# Reshaping an antibody interface with ribosomal protein uL23

The target is large ribosomal subunit protein uL23 from Methanothermobacter thermautotrophicus.

Target sequence: MDPYAVIMKPHVTEKSMNLIDQNNELAFVVMRKSTKKDVRRAFEELFAVKVERVNTQVTPRGQKIAYIKLAKEHSAEDIAVKLGVF

Starting antibody Fv: VH: QVQLVQSGAEVKKPGSSVKVSCKASGGTLSKLEVSWVRQAPGQGLEYLGWIFLNSGNKKYNEKFKGRVTITADKSTSTAYMELSSLRSEDTAVYYCARDEPYRGQPGTPFAYWGQGTMVTVSS VL: DVVMTQSPLSLPVTLGQPASISCRSSQSIDENSFFKNFYWFQQRPGQSPRRLIYKISNRDSGVPDRFSGSGSGTDFTLKISRVEAEDVGVYYCMQDPPGRYTFGQGTKLEIK

Folding the sequences together gives this model.
Amino acid sequence: MDPYAVIMKPHVTEKSMNLIDQNNELAFVVMRKSTKKDVRRAFEELFAVKVERVNTQVTPRGQKIAYIKLAKEHSAEDIAVKLGVF
Amino acid sequence: QVQLVQSGAEVKKPGSSVKVSCKASGGTLSKLEVSWVRQAPGQGLEYLGWIFLNSGNKKYNEKFKGRVTITADKSTSTAYMELSSLRSEDTAVYYCARDEPYRGQPGTPFAYWGQGTMVTVSS
Amino acid sequence: DVVMTQSPLSLPVTLGQPASISCRSSQSIDENSFFKNFYWFQQRPGQSPRRLIYKISNRDSGVPDRFSGSGSGTDFTLKISRVEAEDVGVYYCMQDPPGRYTFGQGTKLEIK
């Protein structure tokens, strides 16, 4: 499965921005049919990090949002900067 | 102005190692990806690996796994590439290059390039 | 692994005439993706490579507007609307498939 098809774009809200700093966690819009395992594998490959956990939810508009917490040795802030979120 | 300055040319014997430095200046330095590429004489570009200076996260081209080591010194904004067990086919110009992050877009690789470091492996 | 195939490998062009370089990827790139992981580089004789085009079609700062990039899926093109003497060199395409940068073999542009 193509990691760029799974990890579609950053999900930027005030909540998700706070999670970067407060919980080493990022939010992304992901492919609707992807599983948490698909998201973990894709994200780890794209960014060369270890993922501690993934939680997903589907919004009322039908978008799937993944909340991706990185292992302590990796920085969600580095990824956010790389992506131009800041 | 963004600059990448590499260490000078080296002549090495087979079986030895070489370590090339790449010092970044200008632009955003604390949040930077440095990539390494080489070019054998008359040949195309060959990717070696990359490193995020801030976190030390790195990835190698599997072709070179075990022979290439990429490191960084965050305090001096310097990346290093070391290639061990040198062979004559490792004779090449070694380049570093850095990304350019933009707001609202993914950072883009190879935006700025160093001047290159010639490494010659001969007996 | 992804393979990037450039065509032609050698491109003699008369000054002032257009030039077109093709690059075919073995892996499709979704142009509507946030990432758009396709790039073009120029290497003039004796110089380091220089990025011309990022994310398929965006020119880097200082790149003349006679250069344009386009494409989708597996087929991508760099065009030079009117070749100038300073355009002599080797041109490379590049794709970033899952954390591994892959370059095409290069296209040598020459003035005939």

The site combines hydrophobic and aromatic residues (Y4, I7, L46, F47, L83) with charged ones, including D2, E45, D78 and K82. Target residues carry no prefix, while H: and L: mark the antibody's heavy and light chains, each numbered sequentially. All structures and binding outcomes here come from computation, not measurement.

## Variant 1

The starting design receives F to W at position L:35 and P to R at L:97. The phenylalanine rests against Y4, I7 and L83, while the proline grazes Y4.

The pair is predicted to improve binding and becomes the current lead. L:W35 keeps those contacts, adds L46 and F47, and hydrogen-bonds to the I7 backbone. L:R97 lies against Y4 and forms a salt bridge with D2. Either substitution could account for the gain.

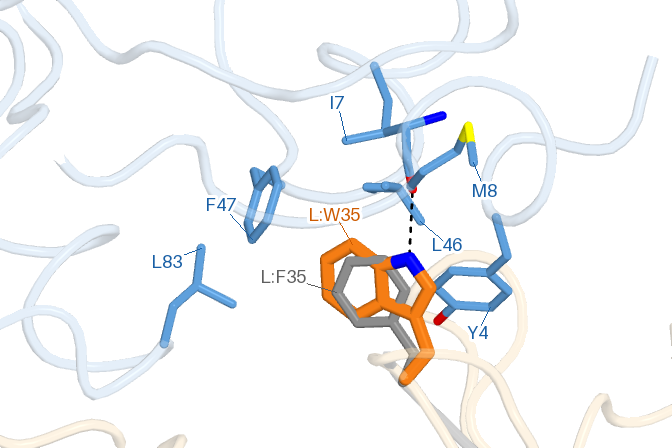
F to W at L:35 near Y4, I7 and F47, with the old side chain gray, the new one orange and target residues blue. Dashes in these pictures mark polar contacts in a single prediction; the discussion ignores those that don't recur across predictions.

## Variant 2

G to L at position L:99 replaces a glycine that only brushes L46. Predicted binding stays about level, and the current lead is kept. The leucine meets L46 and F47 and its backbone bonds to Y4, but L:W35 loses L46, suggesting that packing is merely redistributed.

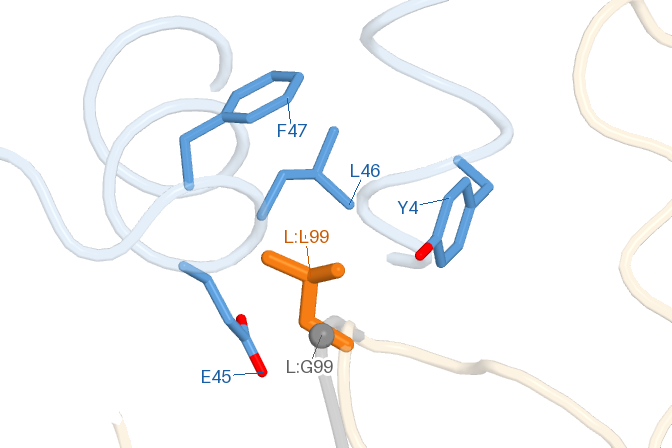
G to L at L:99, with Y4, L46 and F47.

## Variant 3

W to V at position L:35 replaces the ring spanning Y4, I7, L46, F47 and L83. This is predicted to impair binding. Valine makes no lasting contact, the pose shifts, and L:N37 and L:D96 lose their hydrogen bonds to Y4. Valine is probably too short to cover this surface.

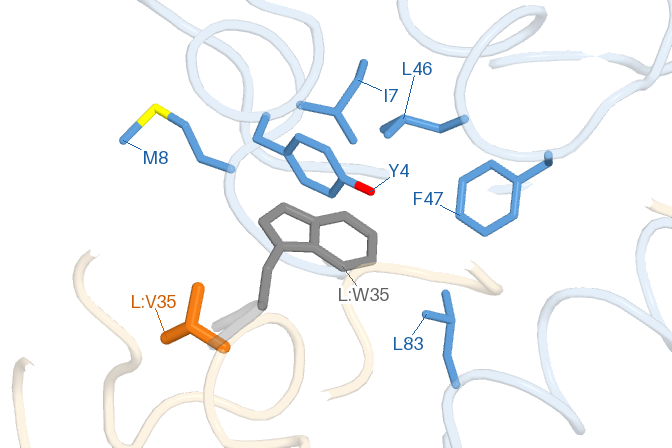
W to V at L:35, with Y4, I7, F47 and L83.

## Variant 4

This variant combines P to R at position H:106, P to V at L:98 and G to L at L:99. The prolines touch L83 and L46, respectively, and the glycine skims L46.

Together they are predicted to impair binding. H:R106 bonds to Y4 and meets F47, K82 and L83. L:V98 contacts P3, Y4, E45 and L46, while L:L99 hardly engages. Losing two prolines may loosen the loops, but the contacts reveal no clear cause.

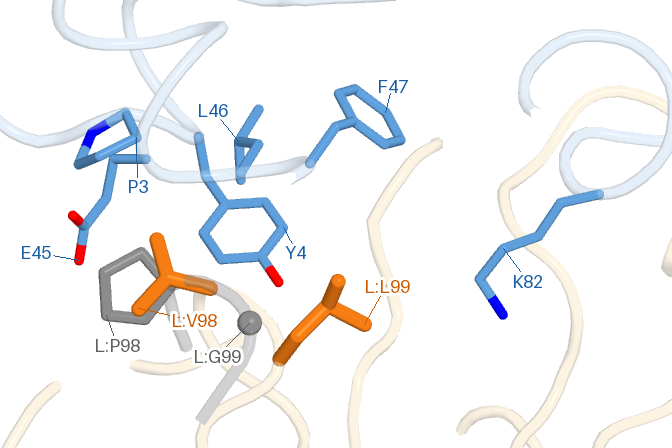
P to V at L:98 and G to L at L:99, with P3, Y4, E45 and L46.

## Variant 5

G to W at position H:107 alters a residue whose backbone hydrogen-bonds to that of K82. Little change in binding is predicted, so the current lead stands. Tryptophan lies against F47, K82 and L83 but gives up the backbone bond, and the effects may cancel.

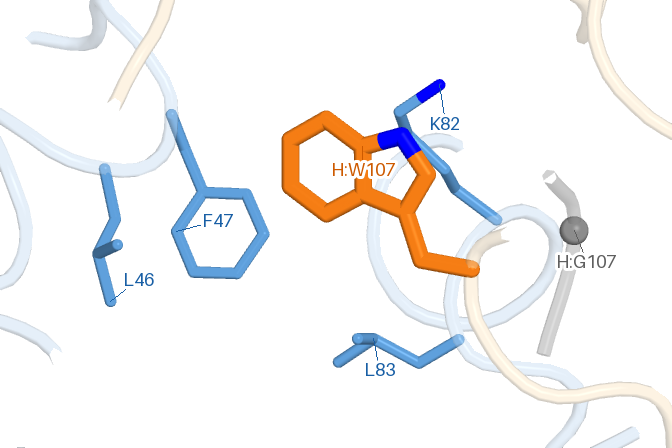
G to W at H:107, with F47, K82 and L83.

## Variant 6

The substitutions are R to W at position H:103, N to L at L:37 and G to M at L:99. The asparagine hydrogen-bonds to Y4, the arginine grazes F86, and the glycine brushes L46.

The set is predicted to impair binding. H:W103 makes only glancing contact, while L:M99 reaches K82 and bonds to Y4 through its backbone. L:L37 still touches Y4, but its nonpolar side chain cannot keep the hydrogen bond, one possible cost.

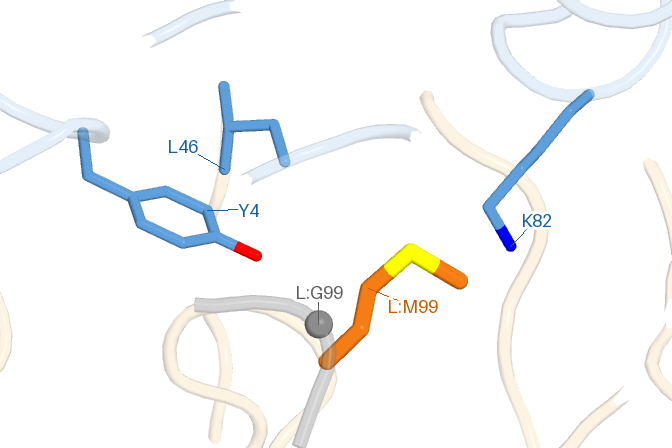
G to M at L:99, with Y4, L46 and K82.

## Variant 7

W to Y at position H:50 changes a ring in light contact with F47 and A48. This alone is predicted to impair binding severely, and no reliable pose emerges. Such faint contacts do not explain the loss, though the larger ring may support the surrounding loops.

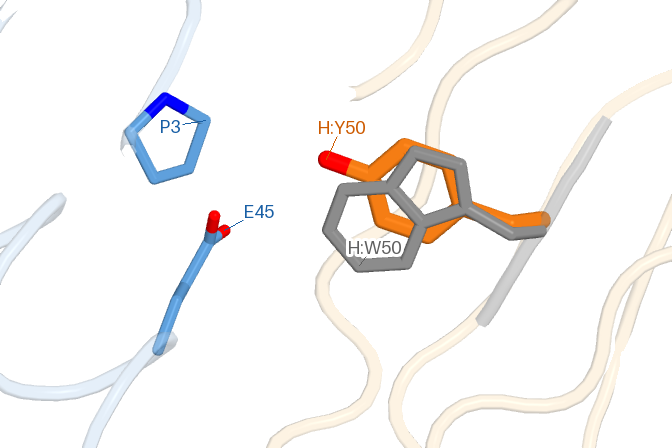
W to Y at H:50, with P3 and E45, and the old binder overlaid on the new pose.

## Variant 8

Here K to H at position H:31 joins N to T at H:57 and D to E at H:99. The lysine pairs with E77 and touches V81, the asparagine rests on H74, and the aspartate has no consistent partner.

The combination is predicted to improve binding greatly and becomes the current lead. H:H31 sits against E77, D78 and V81 and hydrogen-bonds to D78. H:T57 bonds to H74, and H:E99 forms a salt bridge with K82, plausibly helped by its extra length. Their separate contributions are unknown.

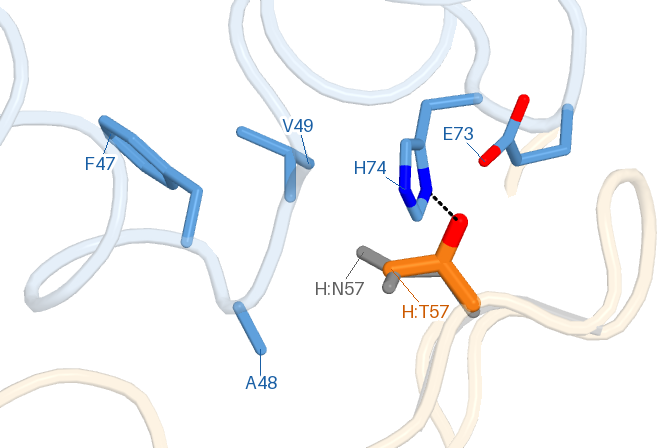
N to T at H:57, with A48, E73 and H74.

## Variant 9

W to I at position L:35 accompanies Y to W at L:101. The old tryptophan covers Y4, L46, F47 and L83 and bonds to the I7 backbone, while the tyrosine skims K82.

The pair is predicted to impair binding sharply, leaving the pose uncertain. Variant 3 makes the loss of L:W35 a likely cause, although L:W101 may contribute.

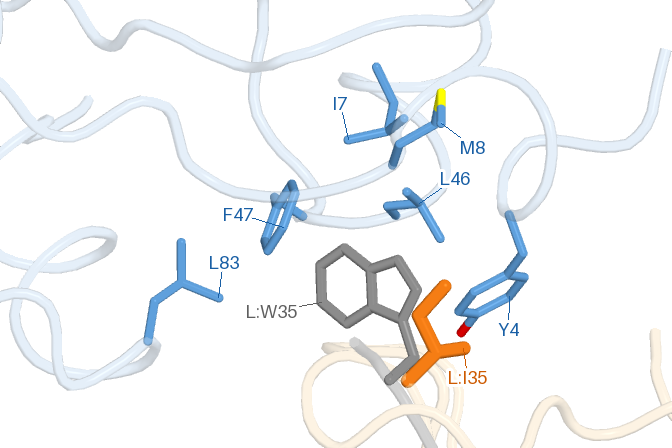
W to I at L:35, with Y4, I7, F47 and L83.

## Variant 10

H to R at position H:31 and S to H at H:55 replace two hydrogen-bond partners of D78, the first also touching E77 and V81.

This is predicted to impair binding greatly. H:R31 retains only a salt bridge with E77. H:H55 lies against S75 and D78, bonding to the latter through its backbone. Losing both side-chain bonds to D78 may matter, as may the withdrawal of H:W50 from F47 and A48.

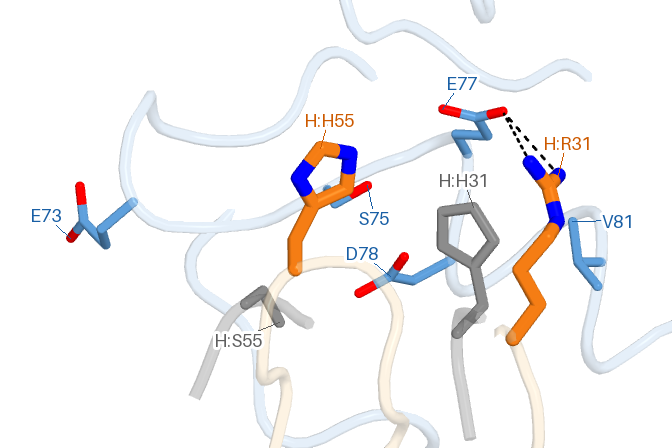
H to R at H:31 and S to H at H:55, with S75, E77 and D78.

## Variant 11

E to D at position H:33 shortens an acid paired with K82. The substitution is predicted to impair binding. The salt bridge survives, but H:W50 loses its packing with A48 and H:T57 with H74. Perhaps the shorter acid reaches K82 only by displacing its neighbours.

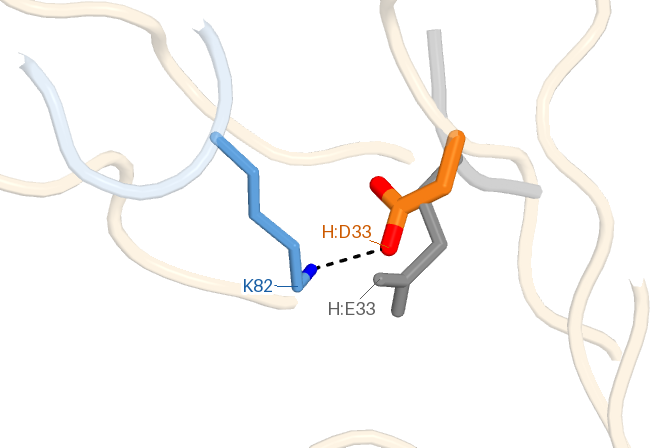
E to D at H:33, with K82.

## Variant 12

R to I at position H:103 comes with G to L at H:104 and P to R at L:98. The arginine bonds to the F86 backbone and the glycine to that of G84, while the proline touches Y4.

The trio is predicted to impair binding severely. H:I103 loses F86, although H:L104 keeps the G84 bond. L:R98 reaches Y4, L46 and F47 but brings positive charge close to K82, where repulsion is likely.

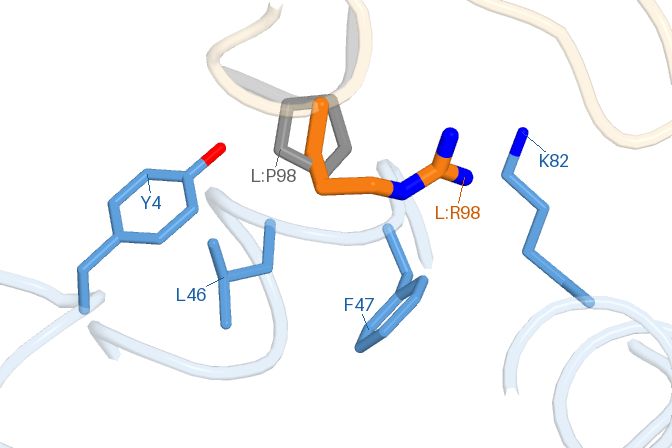
P to R at L:98, with Y4, F47 and K82.

## Variant 13

This variant carries Q to V at position H:105 and F to E at L:34. The glutamine grazes L83 and G84, and the phenylalanine lies across K9, P10 and L83.

They are predicted to impair binding greatly, and the complex cannot be modelled with confidence. Despite the nearby K9, glutamate may be a poor replacement for a ring against nonpolar P10 and L83, though its effect is not isolated.

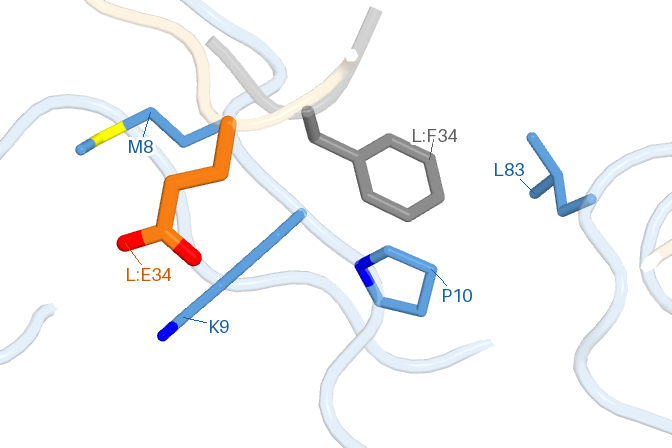
F to E at L:34, with K9, P10 and L83.

## Variant 14

G to A at position H:107 adds a methyl group where the backbone bonds to K82. Alanine is predicted to improve binding, and this variant becomes the current lead. It adds packing against K82 while keeping the bond that tryptophan lost in variant 5, probably because a methyl fits without moving the loop.

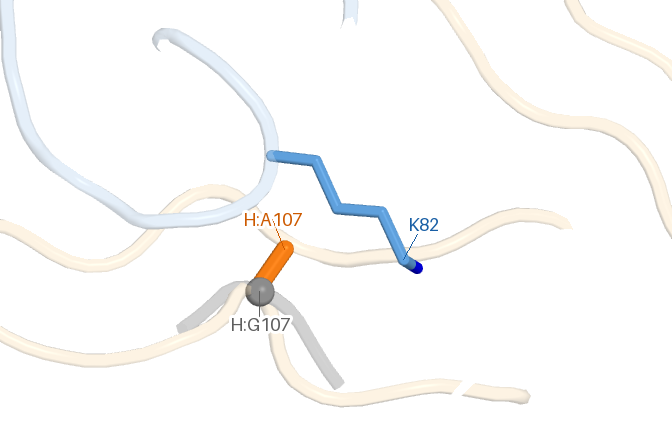
G to A at H:107, with K82.

## Variant 15

The substitutions are L to S at position H:29, F to L at L:38 and P to V at L:98. Only the proline steadily contacts the target, at Y4 and K82.

Predicted binding is essentially unchanged, and the current lead remains. H:S29 and L:L38 also lack steady contacts, while L:V98 turns to F47, possibly an even trade.

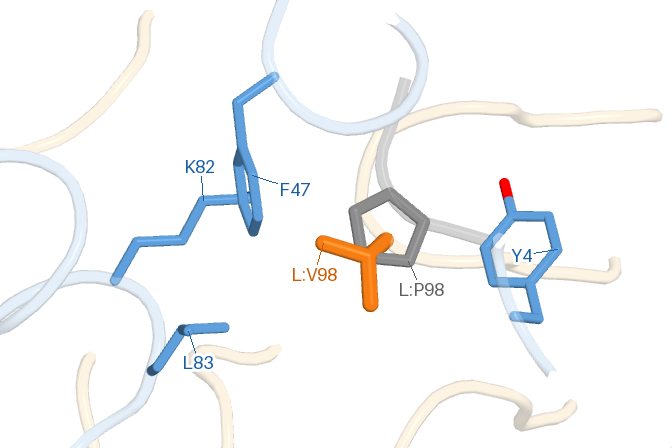
P to V at L:98, with Y4, F47 and K82.

## Variant 16

E to W at position H:33 joins N to Y at L:32 and F to D at L:34. The glutamate pairs with K82, the asparagine has no stable contact, and the phenylalanine covers K9, P10 and L83.

The set is predicted to impair binding sharply. L:Y32 gains Y4 and A5, but L:D34 disengages. H:W33 touches K82, which loses its salt bridges to both H:33 and H:99. The new packing probably cannot offset these losses.

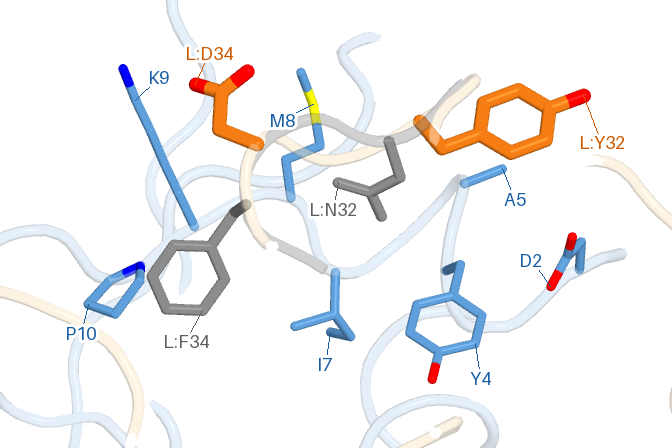
N to Y at L:32 and F to D at L:34, with Y4, A5, K9 and P10.

## Variant 17

N to R at position L:32 and F to K at L:34 replace the unengaged asparagine and the ring on K9, P10 and L83. The pair is predicted to impair binding severely, with no dependable pose. Lost packing and added positive charge near K9 are both plausible causes.

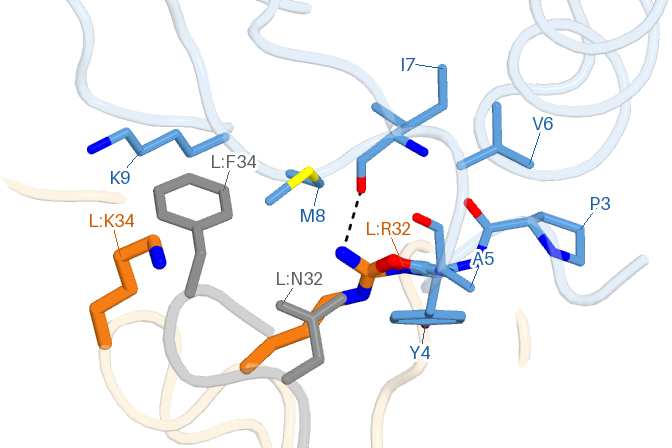
N to R at L:32 and F to K at L:34, with Y4, I7 and K9.

## Variant 18

This variant combines S to V at position H:55, G to L at H:104 and W to L at L:35. The serine bonds to D78, the glycine bonds to G84, and the tryptophan spans the hydrophobic patch.

These are predicted to impair binding greatly. H:V55 exchanges its bond for contact with H74 and S75, H:L104 keeps G84, and L:L35 reaches only Y4 and I7. Reduced coverage and lost hydrogen bonds probably both contribute.

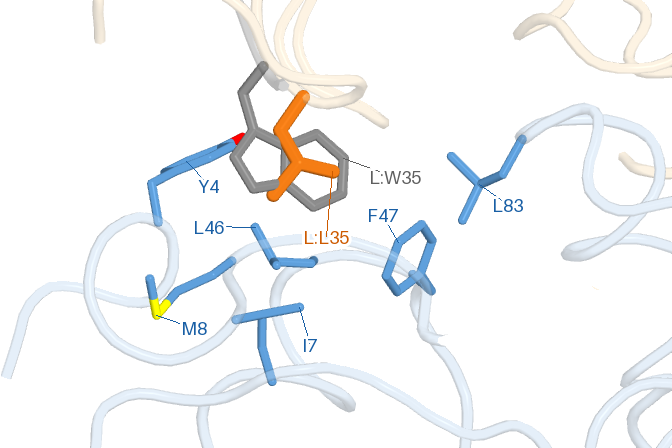
W to L at L:35, with Y4, I7, F47 and L83.

## Variant 19

G to L at position L:99 returns, now replacing a glycine without steady target contact. Binding is predicted to stay much the same, so the substitution is not retained. Leucine meets F47 and K82 while H:H31 loses packing with D78, perhaps another balanced exchange.

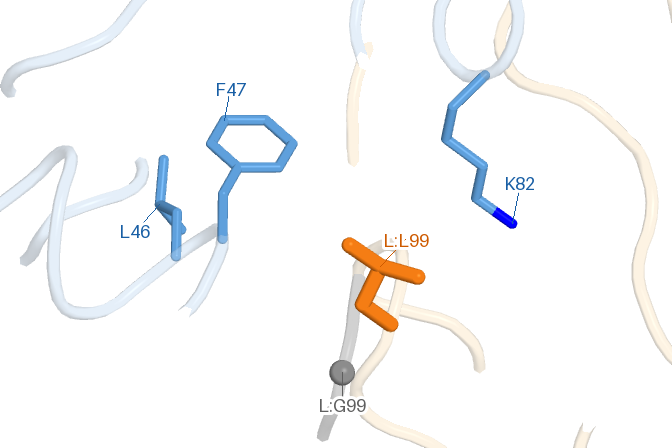
G to L at L:99, with L46, F47 and K82.

## The final design

Variant 14 is the best overall, with a confidently modelled interface and far better predicted binding than the start. It carries H:H31, H:T57, H:E99, H:A107, L:W35 and L:R97.

Final sequence: VH: QVQLVQSGAEVKKPGSSVKVSCKASGGTLSHLEVSWVRQAPGQGLEYLGWIFLNSGTKKYNEKFKGRVTITADKSTSTAYMELSSLRSEDTAVYYCAREEPYRGQPATPFAYWGQGTMVTVSS VL: DVVMTQSPLSLPVTLGQPASISCRSSQSIDENSFWKNFYWFQQRPGQSPRRLIYKISNRDSGVPDRFSGSGSGTDFTLKISRVEAEDVGVYYCMQDRPGRYTFGQGTKLEIK

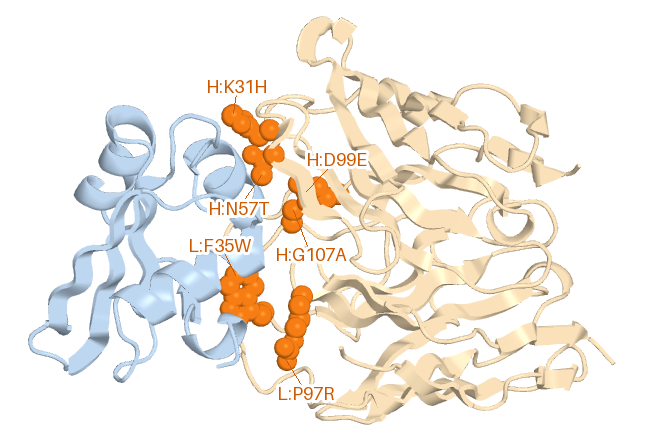
The final complex, with the target pale blue, the binder pale orange and side chains that differ from the start as orange spheres.

## What this target wants

The predictions favor tryptophan at L:35, where it covers Y4, I7, L46, F47 and L83 and hydrogen-bonds to the target backbone. They also favor keeping H:W50 beside F47 and A48, and probably L:F34 against K9, P10 and L83, although the latter is only changed alongside other residues.

Around K82, the preferred arrangement has glutamates at H:33 and H:99, with a small alanine at H:107 preserving the backbone bond. Polar H:H31, H:N54 and H:S55 serve D78, H:T57 bonds to H74, and L:R97 and L:R100 pair with D2 and E45.

The predictions argue against aliphatic residues at L:35, tyrosine at H:50 and a shorter acid at H:33. Combined substitutions also caution against charge at L:34, positive charge beside K82 and removing the partners of D78. Leucine at L:99 or tryptophan at H:107 adds local contact without any predicted gain in binding.